Fitting a nanobody to a helical patch on a cytoplasmic protein

How does a binder cover a surface where oily side chains lie beside charged ones? Shielding hydrocarbon from water is generally favorable, but stripping water from a charge is costly unless a polar partner replaces it. The target here, a cytoplasmic protein or one domain of it, poses this problem at a largely helical site. All structures and binding effects below are computed estimates that would need testing at the bench.

Target sequence: MLEPENMIKLANMKMPFGKYAGRCLIDLPEEYLLWFDKKGFPKGELGKLLQLCLALKVEGLEEVIRPLKRM

Starting nanobody: EVQLVESGGGLVQPGGSLTLSCAASGFDFSSALLAWYRQAPGKKRELVAAILSSGGTVYMDSVKGRFTISRDNAKNSVYLQMNSLRAEDTAVYYCARVRITVILYISWGQGTLVTVSS

Modelled complex:
Amino acid sequence: MLEPENMIKLANMKMPFGKYAGRCLIDLPEEYLLWFDKKGFPKGELGKLLQLCLALKVEGLEEVIRPLKRM
Amino acid sequence: EVQLVESGGGLVQPGGSLTLSCAASGFDFSSALLAWYRQAPGKKRELVAAILSSGGTVYMDSVKGRFTISRDNAKNSVYLQMNSLRAEDTAVYYCARVRITVILYISWGQGTLVTVSS
């Protein structure tokens, strides 16, 4: 149950702040996510989703997520 | 216990074809995301193809049109059909089960060697 929901969120949820505010989380650059890894991810759901996003990009799996975009 | 057992690797000439198979056990296969990765000597392990429980597929750019991933849920098996093989496809190929929860978790097989050489 959580697995499909998180994939859908990565594809469709927008970054709420920062340099790339308004982008889908899966479209955030890997370098930007690595910066969070060094400085600390946000607390709560957003931080968990950003960590998952980075892991997917590192393993080459982001293209599994992109088709789940609603637009 | 998750088990993934690859087979079908071998030596093949450039332009040739080969079918890899992976027999899986220890998890609900029909709901799982399955993938093939490969690792060439001195290189990072990289995704080759993935297949969702829905049947949707993803391929790396260099194999699109040449490789086909498929699954048979009745046999708990995932396959990689490799056509038009090139020397750069030489690698150990790994079957993988991918779980995407709050974290990313990947279970790996032992690998099967594919060598593309004259």

Numbering runs sequentially along each chain, without an antibody scheme. Initially, binder Leu47, Val98 and Leu104 meet target Leu61, while binder Leu52 and Val58 meet target Val64. Binder Ile100 lies against target Met7, Leu52 and Leu56, and binder Tyr37 hydrogen-bonds to the backbone of target Glu59. Every mutation is in the binder, and each candidate is compared with the parent sequence, the best design so far.

Imagine a candidate that differs from the parent sequence only by Thr101Arg + Leu104Trp. How would its affinity compare?

Result: Predicted affinity is far lower. In the parent's CDR3 loop, Thr101 touches target Glu3 and makes a backbone hydrogen bond to target Asn6, while binder Leu104 nestles among target Ala55, Leu56, Glu59 and Leu61. Both replacements are bulkier and may crowd the interface, but the candidate cannot be placed reliably, so its contacts are unknown.

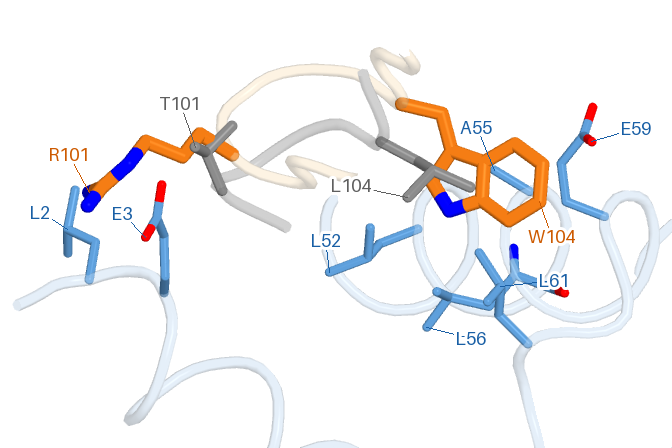
Thr101Arg + Leu104Trp laid onto the parent's pose, with old side chains gray, new ones orange, and target residues including Glu3, Leu56 and Leu61 blue. Each close-up shows one of several predicted models, with close polar atoms joined by dashes; the discussion ignores those that don't recur across predictions.

Consider Val98Met + Leu104Trp. Does it raise, lower or preserve binding?

Result: It lowers predicted binding sharply. Both original CDR3 residues rest against target Leu61, and no dependable bound arrangement emerges once they are enlarged. Tryptophan, shared with the previous candidate, is a reasonable suspect, although neither pair isolates it.

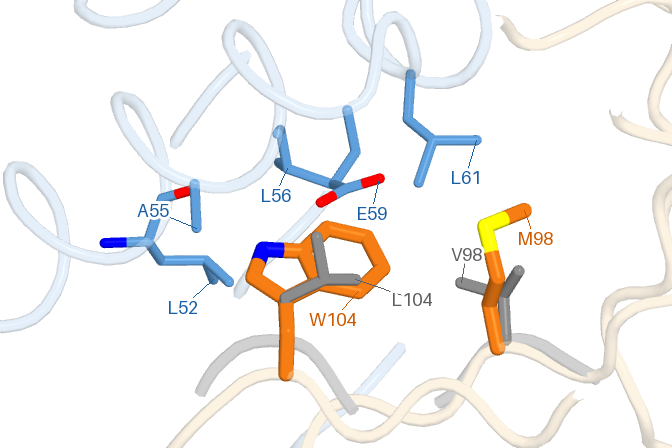
Val98Met + Leu104Trp laid onto the parent's pose beside target Ala55, Leu56, Glu59 and Leu61.

How does binding shift, if at all, with Ser53Ala + Tyr105Thr?

Result: Computed binding shifts upward, and this candidate becomes the parent sequence. Neither position, in CDR2 and CDR3 respectively, steadily touches the target before or after. Binder Leu33 now reaches target Val64, suggesting an indirect adjustment of the loops that cannot be assigned to either mutation.

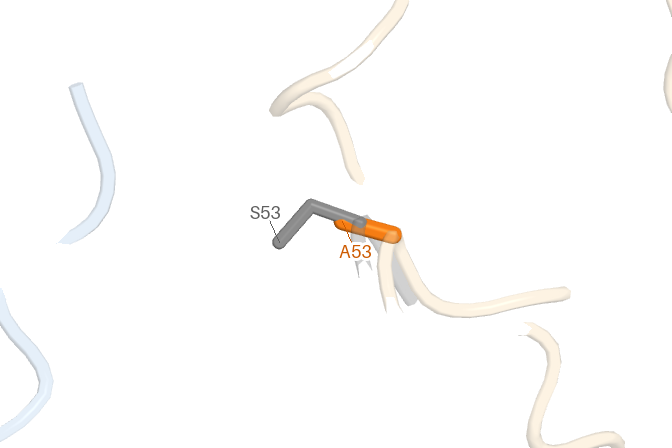
Ser53Ala, with no target residue near enough to draw.

What happens to binding with Ala50Leu + Val98Asp?

Result: It is predicted to become much weaker. Ala50 in CDR2 only grazes target Val64, while binder Val98 contacts target Leu61. Leucine may be too large, or aspartate may bring charge into an oily spot, but the modelled complex is too uncertain to tell.

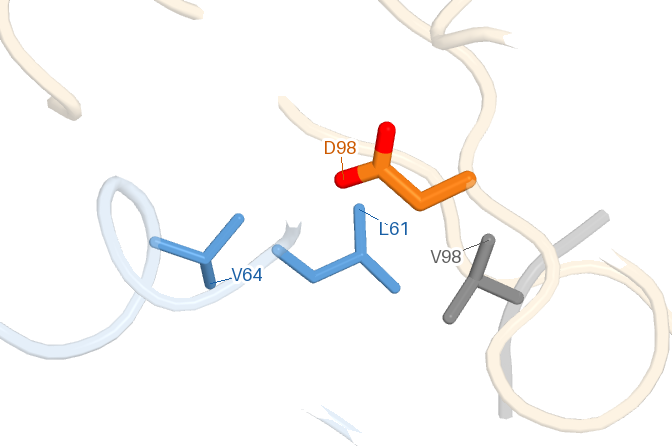
Val98Asp with target Leu61 and Val64.

Suppose the budget covers only candidates that improve binding. Does Asp28Thr qualify?

Result: It does not, since predicted binding is flat, and the parent sequence stays. Neither side chain at this CDR1 position keeps contact with the target, which probably explains why removing the charge matters little.

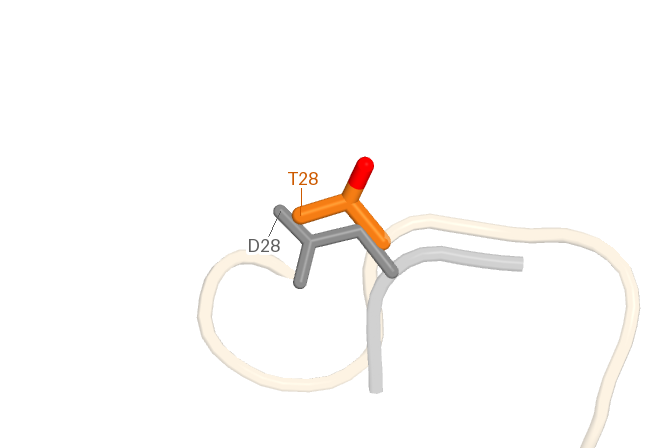
Asp28Thr, with no target residue within drawing range.

Might Ser31Glu + Leu104Met be expected to bind more poorly?

Result: Yes, poorer binding is expected. Position 31 in CDR1 stays off the interface. Binder Met104 keeps target Ala55, Leu56 and Glu59 but misses Leu61. Binder Ile100 also loses target Leu56, although binder Val102 gains target Lys48. Branched leucine may fill this hollow better than flexible methionine, but the added glutamate could contribute too.

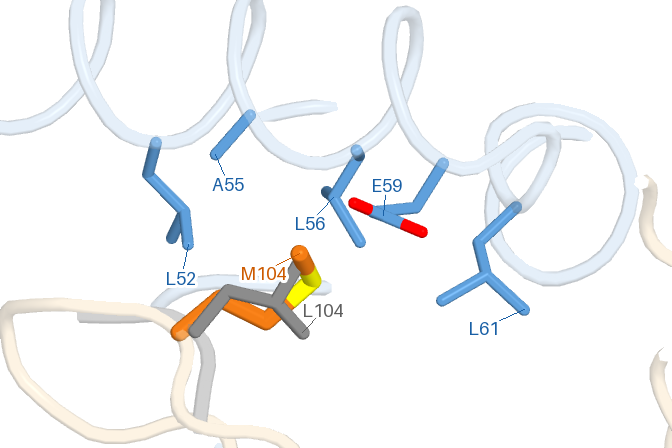
Leu104Met among target Ala55, Leu56, Glu59 and Leu61.

Picture the parent sequence changed only by Arg99Leu + Val102Thr. How would the affinities compare?

Result: The candidate has higher predicted affinity, and both CDR3 mutations carry forward. Position 99 has no lasting target contact in either form, and position 102 still just brushes target Asn6, Lys48 and Leu52. Binder Leu33 loses target Val64. These contacts do not explain the gain.

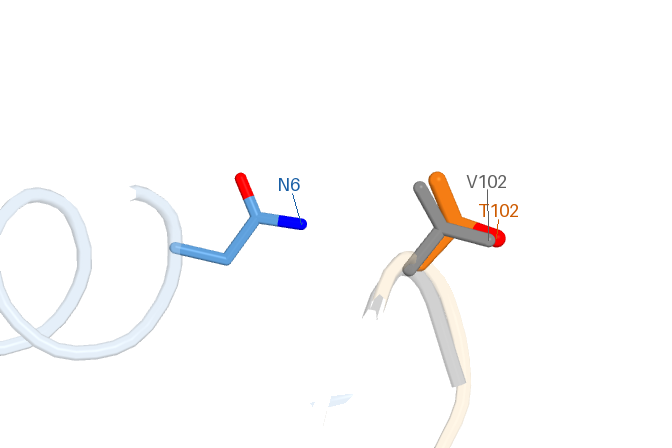
Val102Thr beside target Asn6.

Take Val98Leu. Is binding raised, lowered or preserved?

Result: Modelled binding is lowered. Either CDR3 side chain meets target Leu61, and binder Leu33 even regains target Val64, so the contacts offer no clear cause. Perhaps the smaller, beta-branched valine better suits the space or the local backbone.

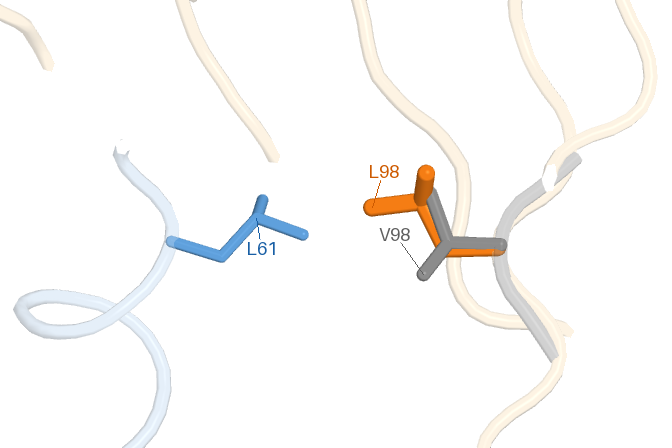
Val98Leu next to target Leu61.

Which way, if any, does binding move with Ser54Arg + Ile106Lys?

Result: It moves far downward in the prediction. In CDR2, Ser54 hydrogen-bonds to target Glu3, which arginine hardly touches. In CDR3, Lys106 replaces isoleucine's packing against target Glu59 with a salt bridge. However, binder Tyr37 loses its bond to that residue's backbone, and binder Val98 loses target Leu61. Pairing opposite charges apparently cannot repay these losses.

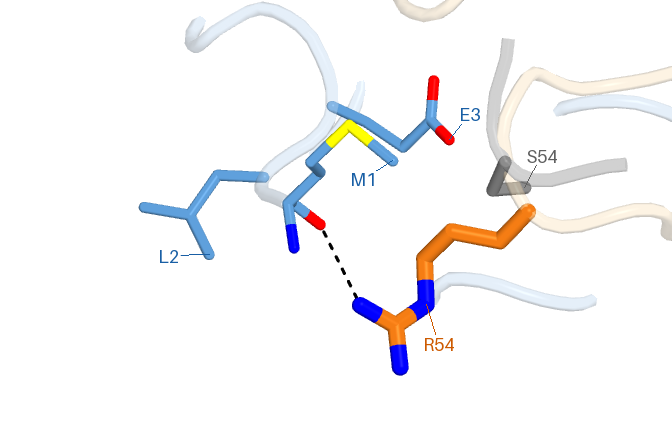
Ser54Arg near target Met1, Leu2 and Glu3.

What becomes of binding if we go with Leu52Asp + Leu104Ile?

Result: Computed binding gets much weaker. Binder Leu52 in CDR2 lies against target Glu3 and Val64, whereas aspartate holds neither, plausibly because its charge suits neither an acidic nor an oily neighbor. Binder Ile104 trades target Glu59 for target Leu52, and the hydrogen bond from binder Tyr37 disappears. Either mutation could be responsible.

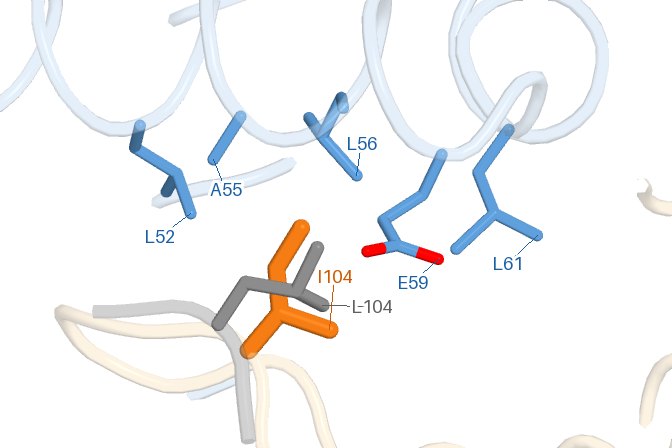
Leu104Ile among target Leu52, Ala55, Leu56, Glu59 and Leu61.

If only stronger binders are worth making, does Leu52Tyr qualify?

Result: It qualifies, as predicted binding goes up, and it becomes the parent sequence. Tyrosine keeps this CDR2 position's contacts with target Glu3 and Val64, adds target Met7 and Leu68, and hydrogen-bonds to the Val64 backbone. Binder Leu33 takes over from Val58 against target Val64, and binder Met60 gains target Glu63. A broad ring with a polar tip seems well matched to an oily surface with an accessible backbone.

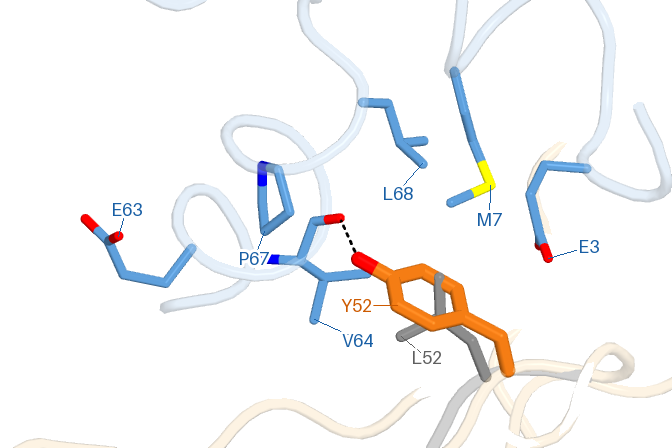
Leu52Tyr with target Glu3, Met7, Val64 and Leu68.

Should we expect poorer binding from Tyr52Phe + Leu104Ala?

Result: Yes, much poorer binding is expected. Binder Phe52, lacking the hydroxyl, loses the hydrogen bond and retains only target Val64. Binder Ala104 scarcely reaches target Leu52 and Leu56. Binder Leu33 and Leu47 lose their packing, though binder Ile106 picks up target Leu61. Two anchors appear to loosen together, so their shares cannot be separated.

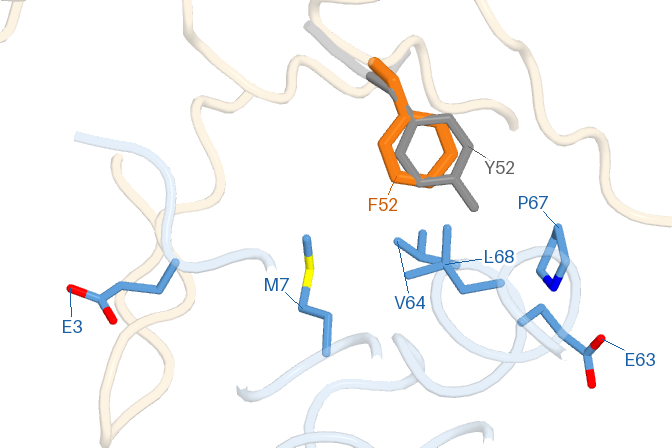
Tyr52Phe with target Glu3, Met7, Val64 and Leu68.

Imagine Leu104Val as the only difference from the parent sequence. Where would its affinity stand?

Result: Predicted affinity is lower. Valine keeps target Ala55 and Leu56 but loses Glu59 and Leu61, and binder Tyr52 loses target Met7. One carbon smaller than leucine, it seems too short to span this patch.

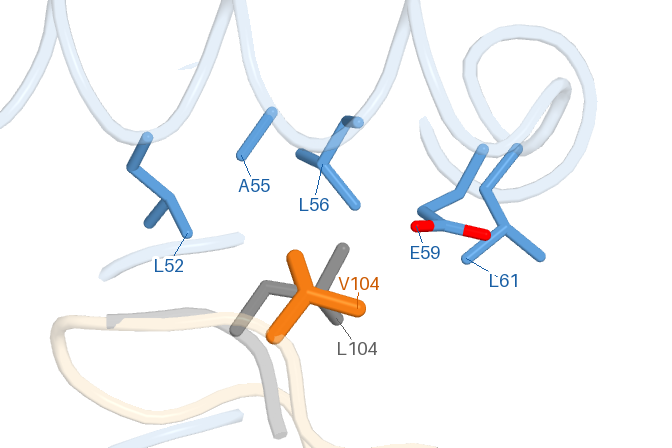
Leu104Val among target Ala55, Leu56, Glu59 and Leu61.

Consider Tyr52Leu + Thr57Arg. Does this pair raise, lower or preserve binding?

Result: It lowers computed binding. Binder Leu52 falls back to target Glu3 and Val64 without the hydrogen bond. Binder Met60 loses target Glu63, while binder Val58 regains target Val64. Position 57, also in CDR2, has no steady contact either way, so undoing the tyrosine is the likelier cause.

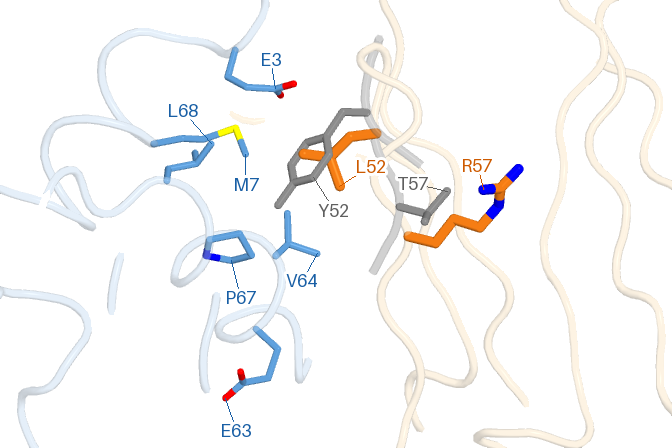
Tyr52Leu + Thr57Arg with target Glu3, Met7, Glu63, Val64 and Leu68.

How, if at all, does Thr102Ile + Ile106Trp shift binding?

Result: Predicted binding shifts steeply downward. In CDR3, Ile102 turns a glancing contact with target Lys48 into packing, and Trp106 still meets target Glu59. Yet the nanobody changes position, losing the hydrogen bonds from its Tyr37 and Tyr52 and the contact of its Met60 with target Glu63. The added bulk may push it out of register.

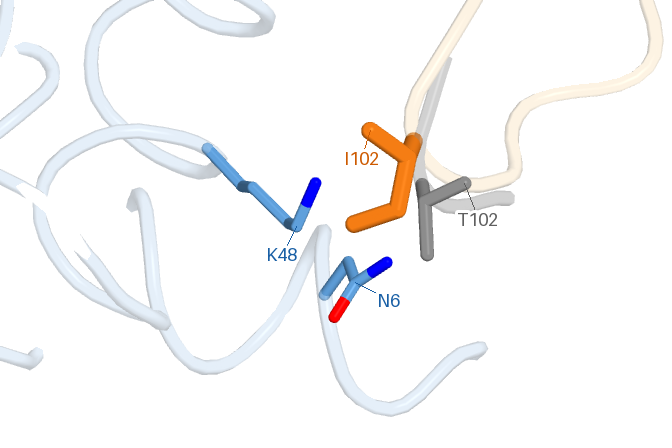
Thr102Ile near target Asn6 and Lys48.

What does Ser54Asp + Ile103Thr do to binding?

Result: Very little is predicted to change, and the parent sequence is kept. Binder position 54 gives up what is by now a faint contact with target Glu3, and position 103 in CDR3 still skims target Leu52. Both appear peripheral, although binder Tyr52 does lose target Met7.

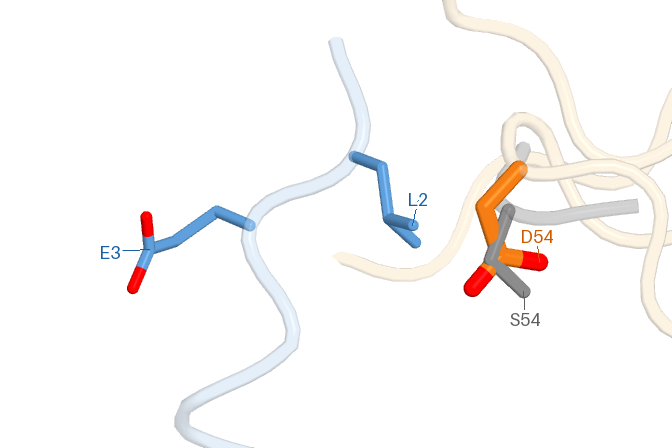
Ser54Asp near target Leu2 and Glu3.

Would Ile100Tyr + Leu104Asn earn a place in a budget reserved for improved binding?

Result: It would not, because predicted binding drops greatly. The two original CDR3 side chains together cover target Met7, Leu52, Ala55, Leu56, Glu59 and Leu61. A large ring and a polar amide may fit this mostly oily stretch poorly, but no trustworthy structure is available to show how.

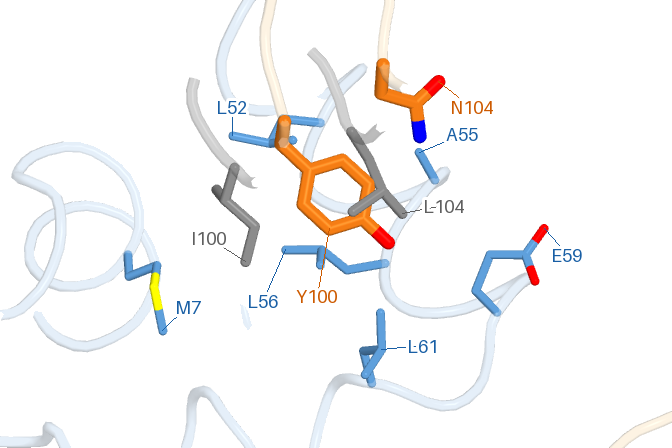
Ile100Tyr + Leu104Asn laid onto the parent's pose beside target Met7, Leu52, Leu56 and Leu61.

Might Ile100Phe bind less well than the parent sequence?

Result: Yes, weaker binding is expected. Phenylalanine keeps target Met7 and Leu52 and reaches target Pro4 and Ile65, but gives up Leu56. Compact isoleucine probably fits more snugly, so a wider reach need not mean a better fit.

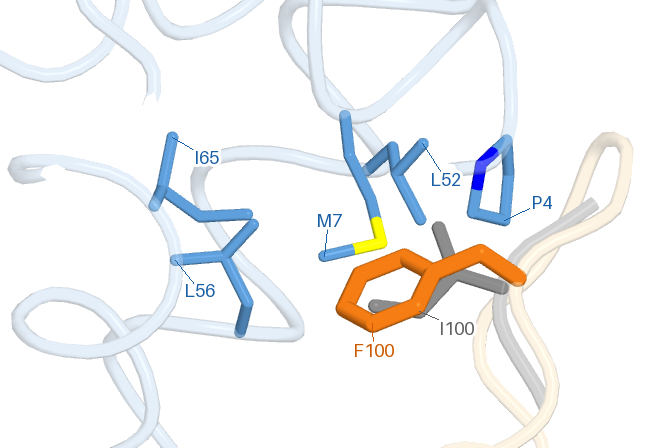
Ile100Phe among target Pro4, Met7, Leu52, Leu56 and Ile65.

The best design overall carries Leu52Tyr + Ser53Ala + Arg99Leu + Val102Thr + Tyr105Thr. It is predicted to bind far better than the start, through a confidently modelled interface.

Final sequence: EVQLVESGGGLVQPGGSLTLSCAASGFDFSSALLAWYRQAPGKKRELVAAIYASGGTVYMDSVKGRFTISRDNAKNSVYLQMNSLRAEDTAVYYCARVLITTILTISWGQGTLVTVSS

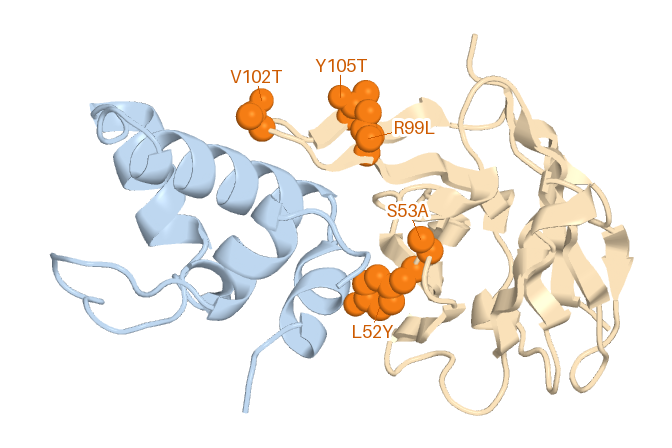
The whole final complex, with the target pale blue, the binder pale orange, and side chains that differ from the start as orange spheres.

The predictions favor closely sized aliphatic side chains in the binder's CDR3: Val98 against target Leu61, Ile100 against target Met7, Leu52 and Leu56, and Leu104 spanning target Ala55 to Leu61. At binder position 52 they favor tyrosine, which combines broad packing with a hydrogen bond to the backbone of target Val64. In the framework, Tyr37 bonds to the backbone of target Glu59 and joins binder Leu47 on target Leu61. Binder Leu33, Val58, Met60, Thr101 and Ile106 complete the interface.

The predictions argue against enlarging binder positions 98 or 100 or shortening 104. Less certainly, since the evidence comes from pairs, they disfavor aspartate at 52 or 98, bulky or polar residues at 104, and lysine or tryptophan at 106. Despite its glutamates, this site appears to reward a snug hydrophobic fit with intact backbone hydrogen bonds more than added positive charge.